# Mutational analysis of a nanobody designed against FlaF

The target is the flagellar biosynthesis regulator FlaF: MSEALLSAQASTPVQPGASAPRPAGVNAYARRRSAKQQEAEVFARATRSLREAMGTDPAPMAVARAVADNRRLWDAVNIAVMDPTNQLPRELRAQIASIARAVLRECGEEKPDLSFIADMNEQVAGGLWS

Starting nanobody, numbered sequentially along the chain: EVQLVESGGGLVQPGGSLRLSCTTSTSLSNVLMGGWYRQAPGKQRELVASITSSGRTDYADSMKGRFTISRDNARNTVFLEMNNLTTEDTAVYYCNALIRIEGGGLVWYWGQGTQVTVSS

In silico complex, binder last:
């Protein structure tokens, strides 16, 4: 799951001969962190985006960006758990897929429940690191 | 410790109806997702329906239009209404739920299952 999830997320984890040049100073060692650490950082970033948008009077752009970030994350999660080569136990994959469907549906709502999405991010990240 | 108790299964003729109940030992305000799964002999467990704390529902394609999931916070119960049953609906039906526990963590719980048999 970890390697497959990161491969399905927007960035390509292995970039020998990368097609797009990176800015000077990009630390190549960041791509060598463990897959579990990288997954946790992606979920933490997406969750932080939601928390920043959940203030008493959030800017509309903050909500839209948080929703877009989480839609992208959960699209990748869904693809990873539906991949038949995914090594996670079948029951866990089914549970994560059920969560992904619920989150993606919520992201499509006119007024998404951001706290629900954040709770789901925490559940999946917690299960992967415990 | 939270418990989920299923009831309402049994023997029914094709075309018949059943309502399954899943009663939780905690307030449904702690239940972020509730759902029903089923497992027929020799088959893998499959999702039937789910409902979120916001009331959003999801159904497996084969169950759309025949099954309805709902929640009743006053009774701490998630229901599955099953209509127009066929022999292919024969299975053990399991309730599950993702529940916020004391301390703030989220934990999946499963019931023990209730048998539904559709036979003429």
């Amino acid at each position: 799951m970890s390697e497959a999830l990161l491969s399905a997320q927007a960035s390509t984890p292995v970039q020998p001969g990368a097609s797009a040049p990176r800015p000077a100073g990009v630390n190549a060692y960041a791509r060598r962190r463990s897959a579990k650490q990288q997954e946790a950082e992606v979920f933490a970033r997406a969750t932080r985006s939601l928390r920043e948008a959940m203030g008493t009077d959030p800017a509309p752009m903050a909500v839209a960006r948080a929703v877009a970030d989480n839609r992208r994350l959960w699209d990748a999660v869904n693809i990873a758990v539906m991949d038949p080569t995914n090594q996670l136990p079948r029951e866990l994959r089914a549970q994560i897929a059920s969560i992904a469907r619920a989150v993606l549906r919520e992201c499509g709502e006119e007024k998404p429940d951001l706290s629900f999405i954040a709770d789901m991010n925490e559940q999946v990240a917690g299960g992967l690191w415990s | 410790e939270v418990q989920l108790v299923e009831s309402g299964g049994g023997l029914v003729q094709p075309g018949g109806s059943l309502r399954l109940s899943c009663t939780t030992s905690t307030s449904l305000s702690n239940v972020l997702m509730g759902g029903w799964y089923r497992q027929a002999p020799g088959k893998q467990r499959e999702l039937v329906a789910s409902i979120t704390s916001s009331g959003r529902t999801d159904y497996a394609d084969s169950m759309k239009g025949r099954f309805t999931i709902s929640r009743d916070n006053a009774r701490n119960t998630v229901f599955l209404e099953m209509n127009n049953l066929t022999t292919e609906d024969t299975a053990v039906y399991y309730c599950n739920a993702l529940i916020r526990i004391e301390g703030g963590g989220l934990v999946w719980y499963w019931g023990q299952g209730t048998q539904v048999t559709v036979s003429s």

All structures are computed, and each mutation's effect is inferred from a predicted interface score rather than measured.

Step 1. W108D, in CDR3, is far inferior to the starting design by the score. The tryptophan lies against target Q95 and I99, whereas the aspartate variant cannot be placed reliably. A small, charged side chain is probably a poor cover for the nonpolar I99. The starting design remains the reference.

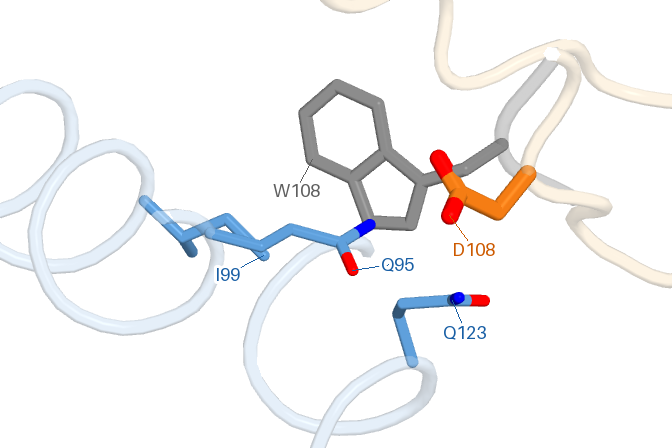
W108D near target Q95, I99 and Q123, with the old side chain gray, the new one orange and target residues blue. In every panel, a dashed line is a polar contact in that particular model; some don't hold up in repeat predictions, and the text doesn't count them.

Step 2. With M33R, in CDR1, the modelled interface deteriorates sharply. Methionine contacts target S98, I99 and A102, and arginine yields no dependable binding geometry. Burying a charge on this largely nonpolar patch is likely to be costly. The mutation is dropped.

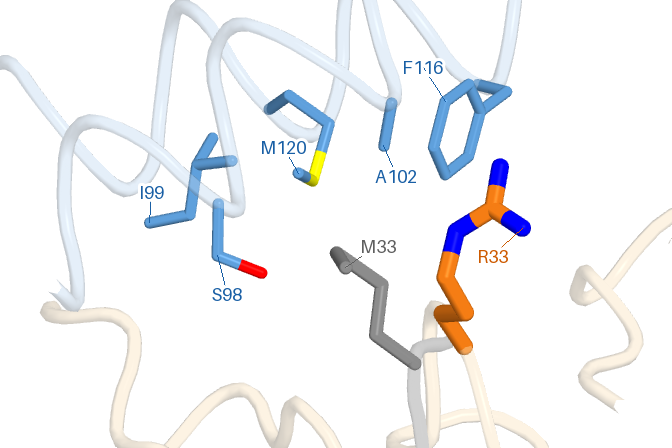
M33R near target S98, I99, A102, F116 and M120.

Step 3. R56Y, in CDR2, is superior by the score. Arginine forms salt bridges with target E106 and E109, while tyrosine rests against target R101, A102 and R105. A neutral ring may suit this basic stretch of helix better than another positive charge. Contacts also shift elsewhere, including a new hydrogen bond from binder S50 to target S98. This variant becomes the reference.

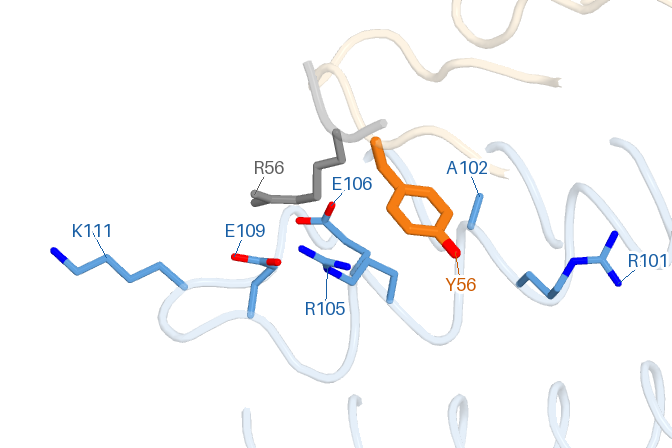
R56Y near target R101, A102, R105, E106, E109 and K111.

Step 4. L32Y, in CDR1, is expected to give a stronger binder. Tyrosine keeps leucine's contacts with target D119 and M120, reaches F116 and donates a hydrogen bond to D119, plausibly suiting a site that is both nonpolar and acidic. Binder L98 and L106 also gain contacts with target I99 and M120, respectively, although the S50 hydrogen bond is lost. The reference now carries Y32 and Y56.

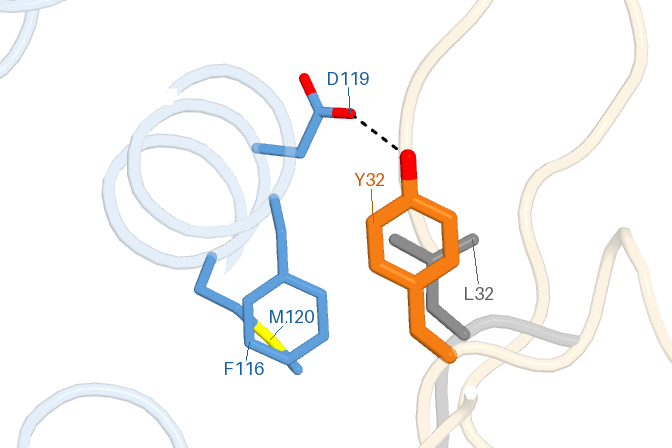
L32Y near target F116, D119 and M120.

Step 5. Under the reversion Y56R, the modelled interface deteriorates greatly. The salt bridges to target E106 and E109 return, but position 56 leaves target A102, and binder L98, L106 and W110 each lose a contact. The ion pairs apparently do not compensate for the lost packing, so Y56 stays.

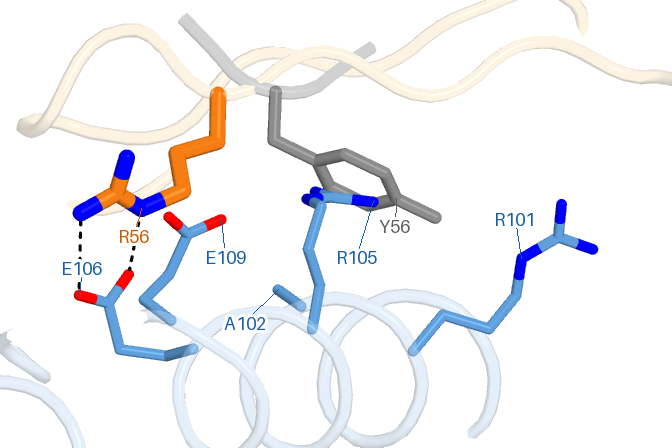
Y56R near target R101, A102, R105, E106 and E109.

Step 6. W108D, now applied to the current reference, is again far inferior by the score. Where tryptophan covers target Q95 and I99, aspartate leaves the placement of the nanobody uncertain. The two tyrosines evidently cannot offset this change, and W108 is retained.

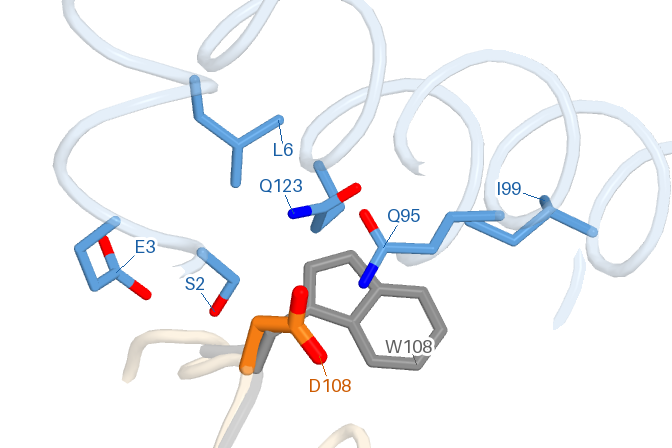
W108D, overlaid on the earlier design's pose, near target S2, E3, L6, Q95, I99 and Q123.

Step 7. L106V, in CDR3, is expected to be a much weaker binder. Leucine spans target D119, M120 and Q123, while the shorter valine touches only Q123. Reach may matter in this background, since both side chains are hydrophobic. The reference is unchanged.

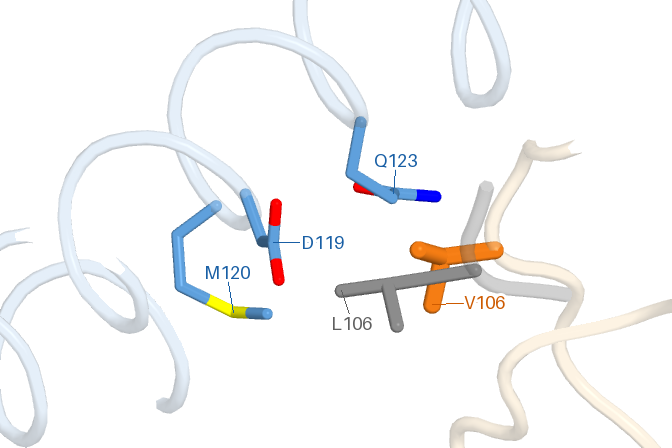
L106V near target D119, M120 and Q123.

Step 8. Y56R combined with the CDR3 mutation L98Y is far inferior by the score. R56 again trades target A102 for the glutamates, Y98 keeps target I99 and M120 but loses Q123, and binder L106 withdraws from target D119 and M120. Because Y56R alone causes a large decline, the effect of L98Y is unclear. Neither is kept.

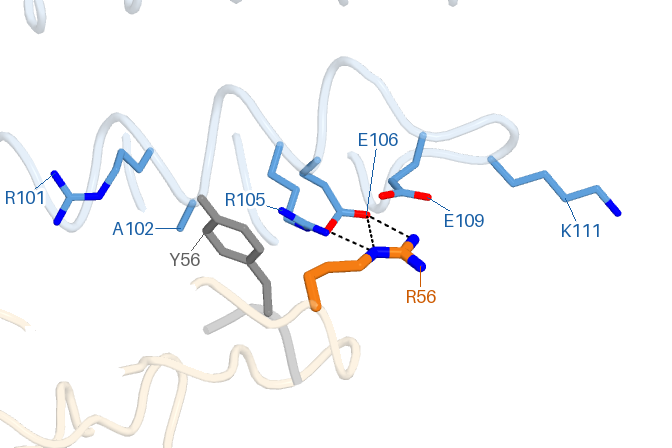
Y56R near target R101, A102, R105, E106, E109 and K111.

Step 9. With N96D, at the base of CDR3, the modelled interface deteriorates markedly. Asparagine only grazes target Q95, and aspartate forms a hydrogen bond with it. However, binder L98 loses target I99, and binder L106 loses target M120. The added charge may disturb neighboring hydrophobic packing, and N96 stays.

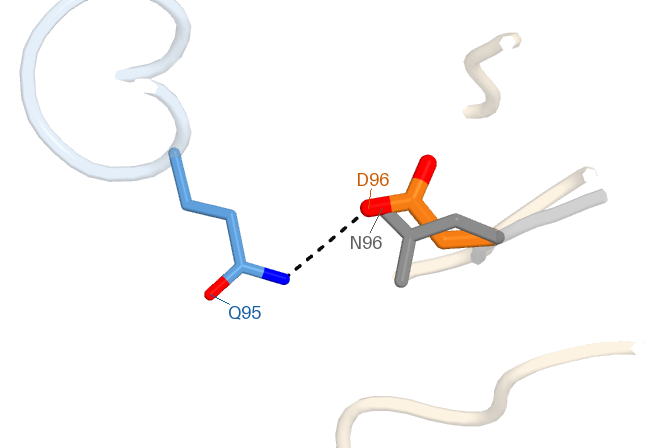
N96D near target Q95.

Step 10. Y32D together with L106V is about level with the reference by the score. D32 still touches target F116, D119 and M120, but replaces the hydrogen bond with a like charge beside D119. V106 contacts target D119 and Q123 without M120. Binder S50 and D58 gain hydrogen bonds to target S98, yet the contacts do not clearly explain why the pair is tolerated when L106V alone is not. The reference stands.

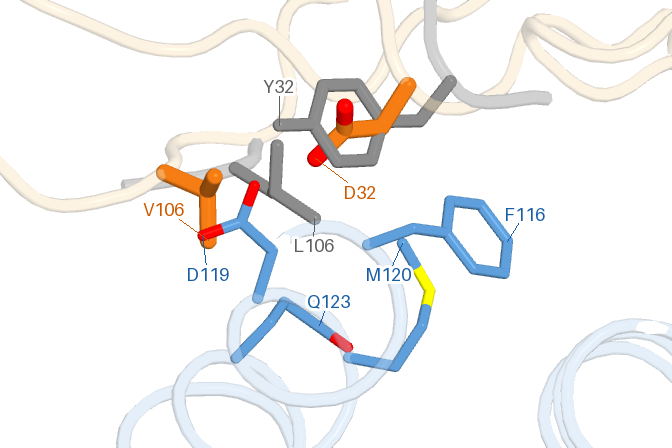
Y32D and L106V near target F116, D119, M120 and Q123.

Step 11. The L98W variant is expected to be a far weaker binder. Leucine sits among target I99, M120 and Q123, bridging two helices, and no credible arrangement emerges with tryptophan. The indole is probably too bulky for this space, so L98 remains.

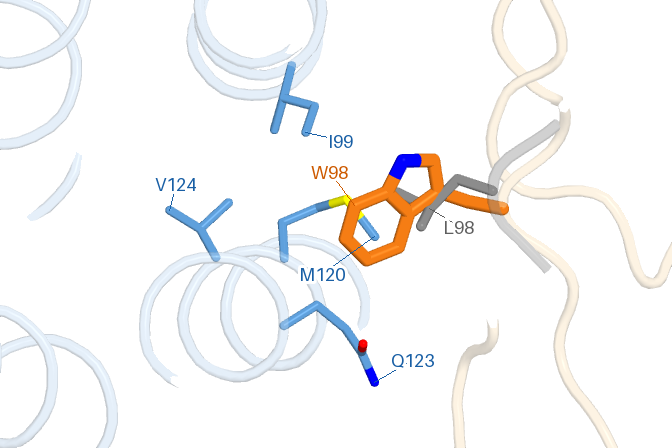
L98W near target I99, M120, Q123 and V124.

Step 12. Y32W is much inferior by the score. Tyrosine engages target F116, D119 and M120, whereas the tryptophan variant has no well-defined position on the target. Its wider ring may not fit, and it lacks the hydroxyl that bonds to D119. The mutation is discarded.

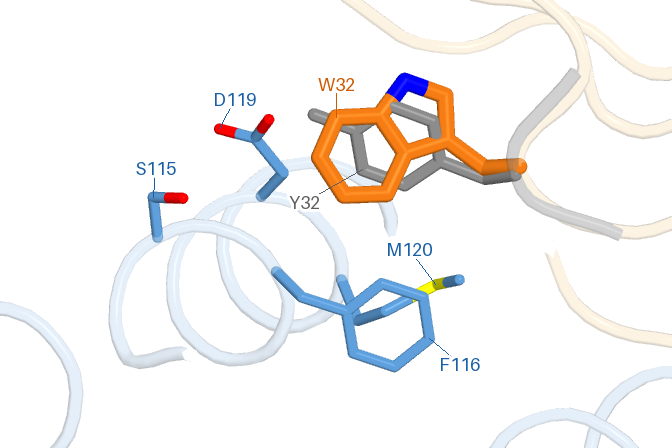
Y32W near target S115, F116, D119 and M120.

Step 13. With S54N in CDR2 and L106I in CDR3, the modelled interface deteriorates. N54 turns serine's marginal contact with target E106 into a hydrogen bond, and binder Y56 bonds to E106 too. I106 keeps target D119 and Q123 but, like valine, misses M120. That loss may outweigh the new bonds, although neither mutation is tested alone. Both are dropped.

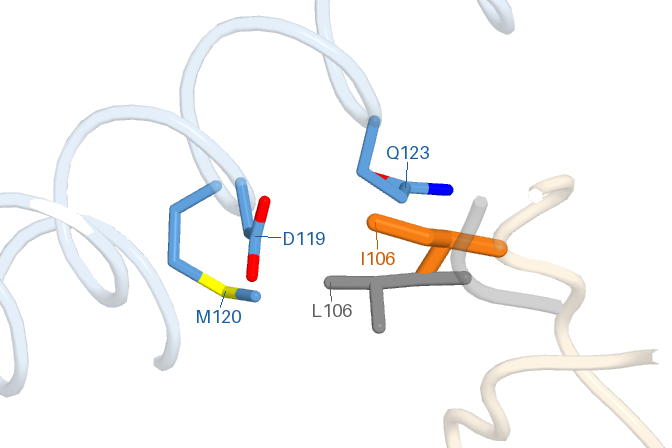
L106I near target D119, M120 and Q123.

Step 14. S50L, in CDR2, is expected to make a much weaker binder. Serine makes only slight contact with target S98, and the leucine variant cannot be positioned with confidence. There may be room here only for a small side chain. S50 is retained.

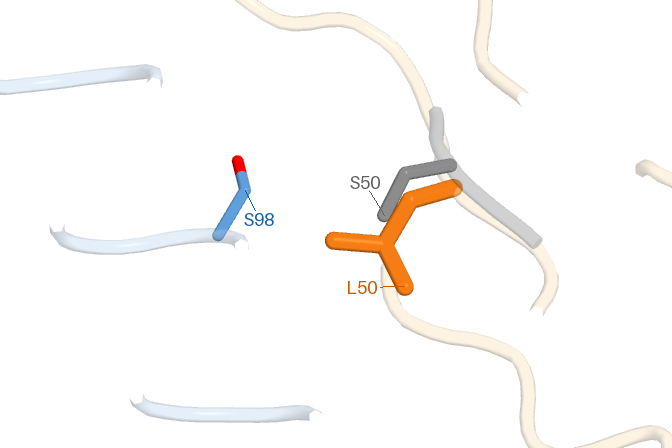
S50L near target S98.

Step 15. Y32I is inferior by the score. Isoleucine keeps only target F116, giving up M120 and the hydrogen bond to D119. Binder R100 gains a salt bridge to target D119, but binder L98 and L106 lose target I99 and M120, respectively. Reduced coverage around M120 is a plausible cause, and Y32 stays.

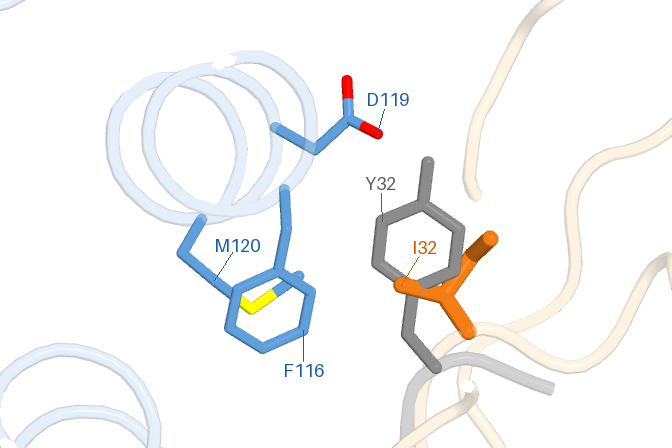
Y32I near target F116, D119 and M120.

Step 16. With M33L and S54R together, the modelled interface improves. L33 preserves methionine's contacts with target S98 and I99. Where serine hardly reaches target E106, R54 forms salt bridges with both E106 and E109, recovering the pairing once made by R56 while Y56 stays in place. Binder D58 also gains a salt bridge to target R105. The ion pairs may explain the gain, but the two mutations are not separated. Both enter the reference.

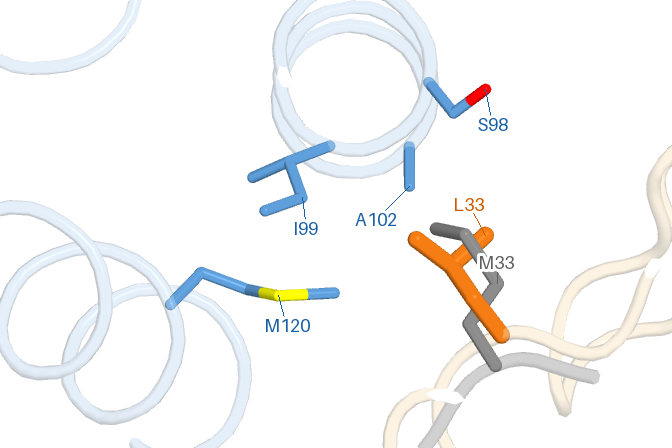
M33L near target S98, I99, A102 and M120.

The best design overall carries L32Y, M33L, S54R and R56Y. It is far superior to the starting nanobody by the score, and its interface is predicted with confidence.

Final sequence: EVQLVESGGGLVQPGGSLRLSCTTSTSLSNVYLGGWYRQAPGKQRELVASITSRGYTDYADSMKGRFTISRDNARNTVFLEMNNLTTEDTAVYYCNALIRIEGGGLVWYWGQGTQVTVSS

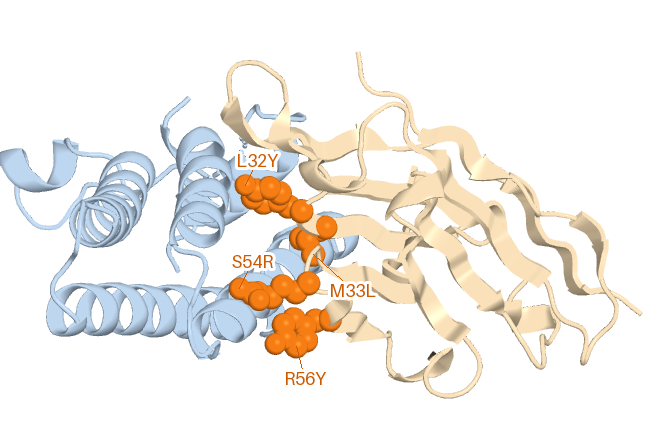
The final complex, with the target pale blue, the binder pale orange and side chains that differ from the start as orange spheres.

The predictions favor closely fitted hydrophobic side chains over target I99, F116 and M120. These are binder W108 against target Q95 and I99, leucine or methionine at binder position 33, and leucines at 98 and 106 that reach target M120 and Q123. Tyrosine is the best residue tried at binder position 32, where it combines packing with a hydrogen bond to target D119. It is also preferred to arginine at 56, beside target R105.

Charges appear better placed around this patch: in the final model, binder R54 pairs with target E106 and E109, binder D58 with target R101 and R105, and binder R45 with target E91. The predictions argue against arginine at binder position 33, aspartate at 96 or 108, tryptophan at 32 or 98, leucine at 50, and isoleucine at 32 or valine alone at 106. They also suggest that an added hydrogen bond or salt bridge is a poor trade when nonpolar packing is lost.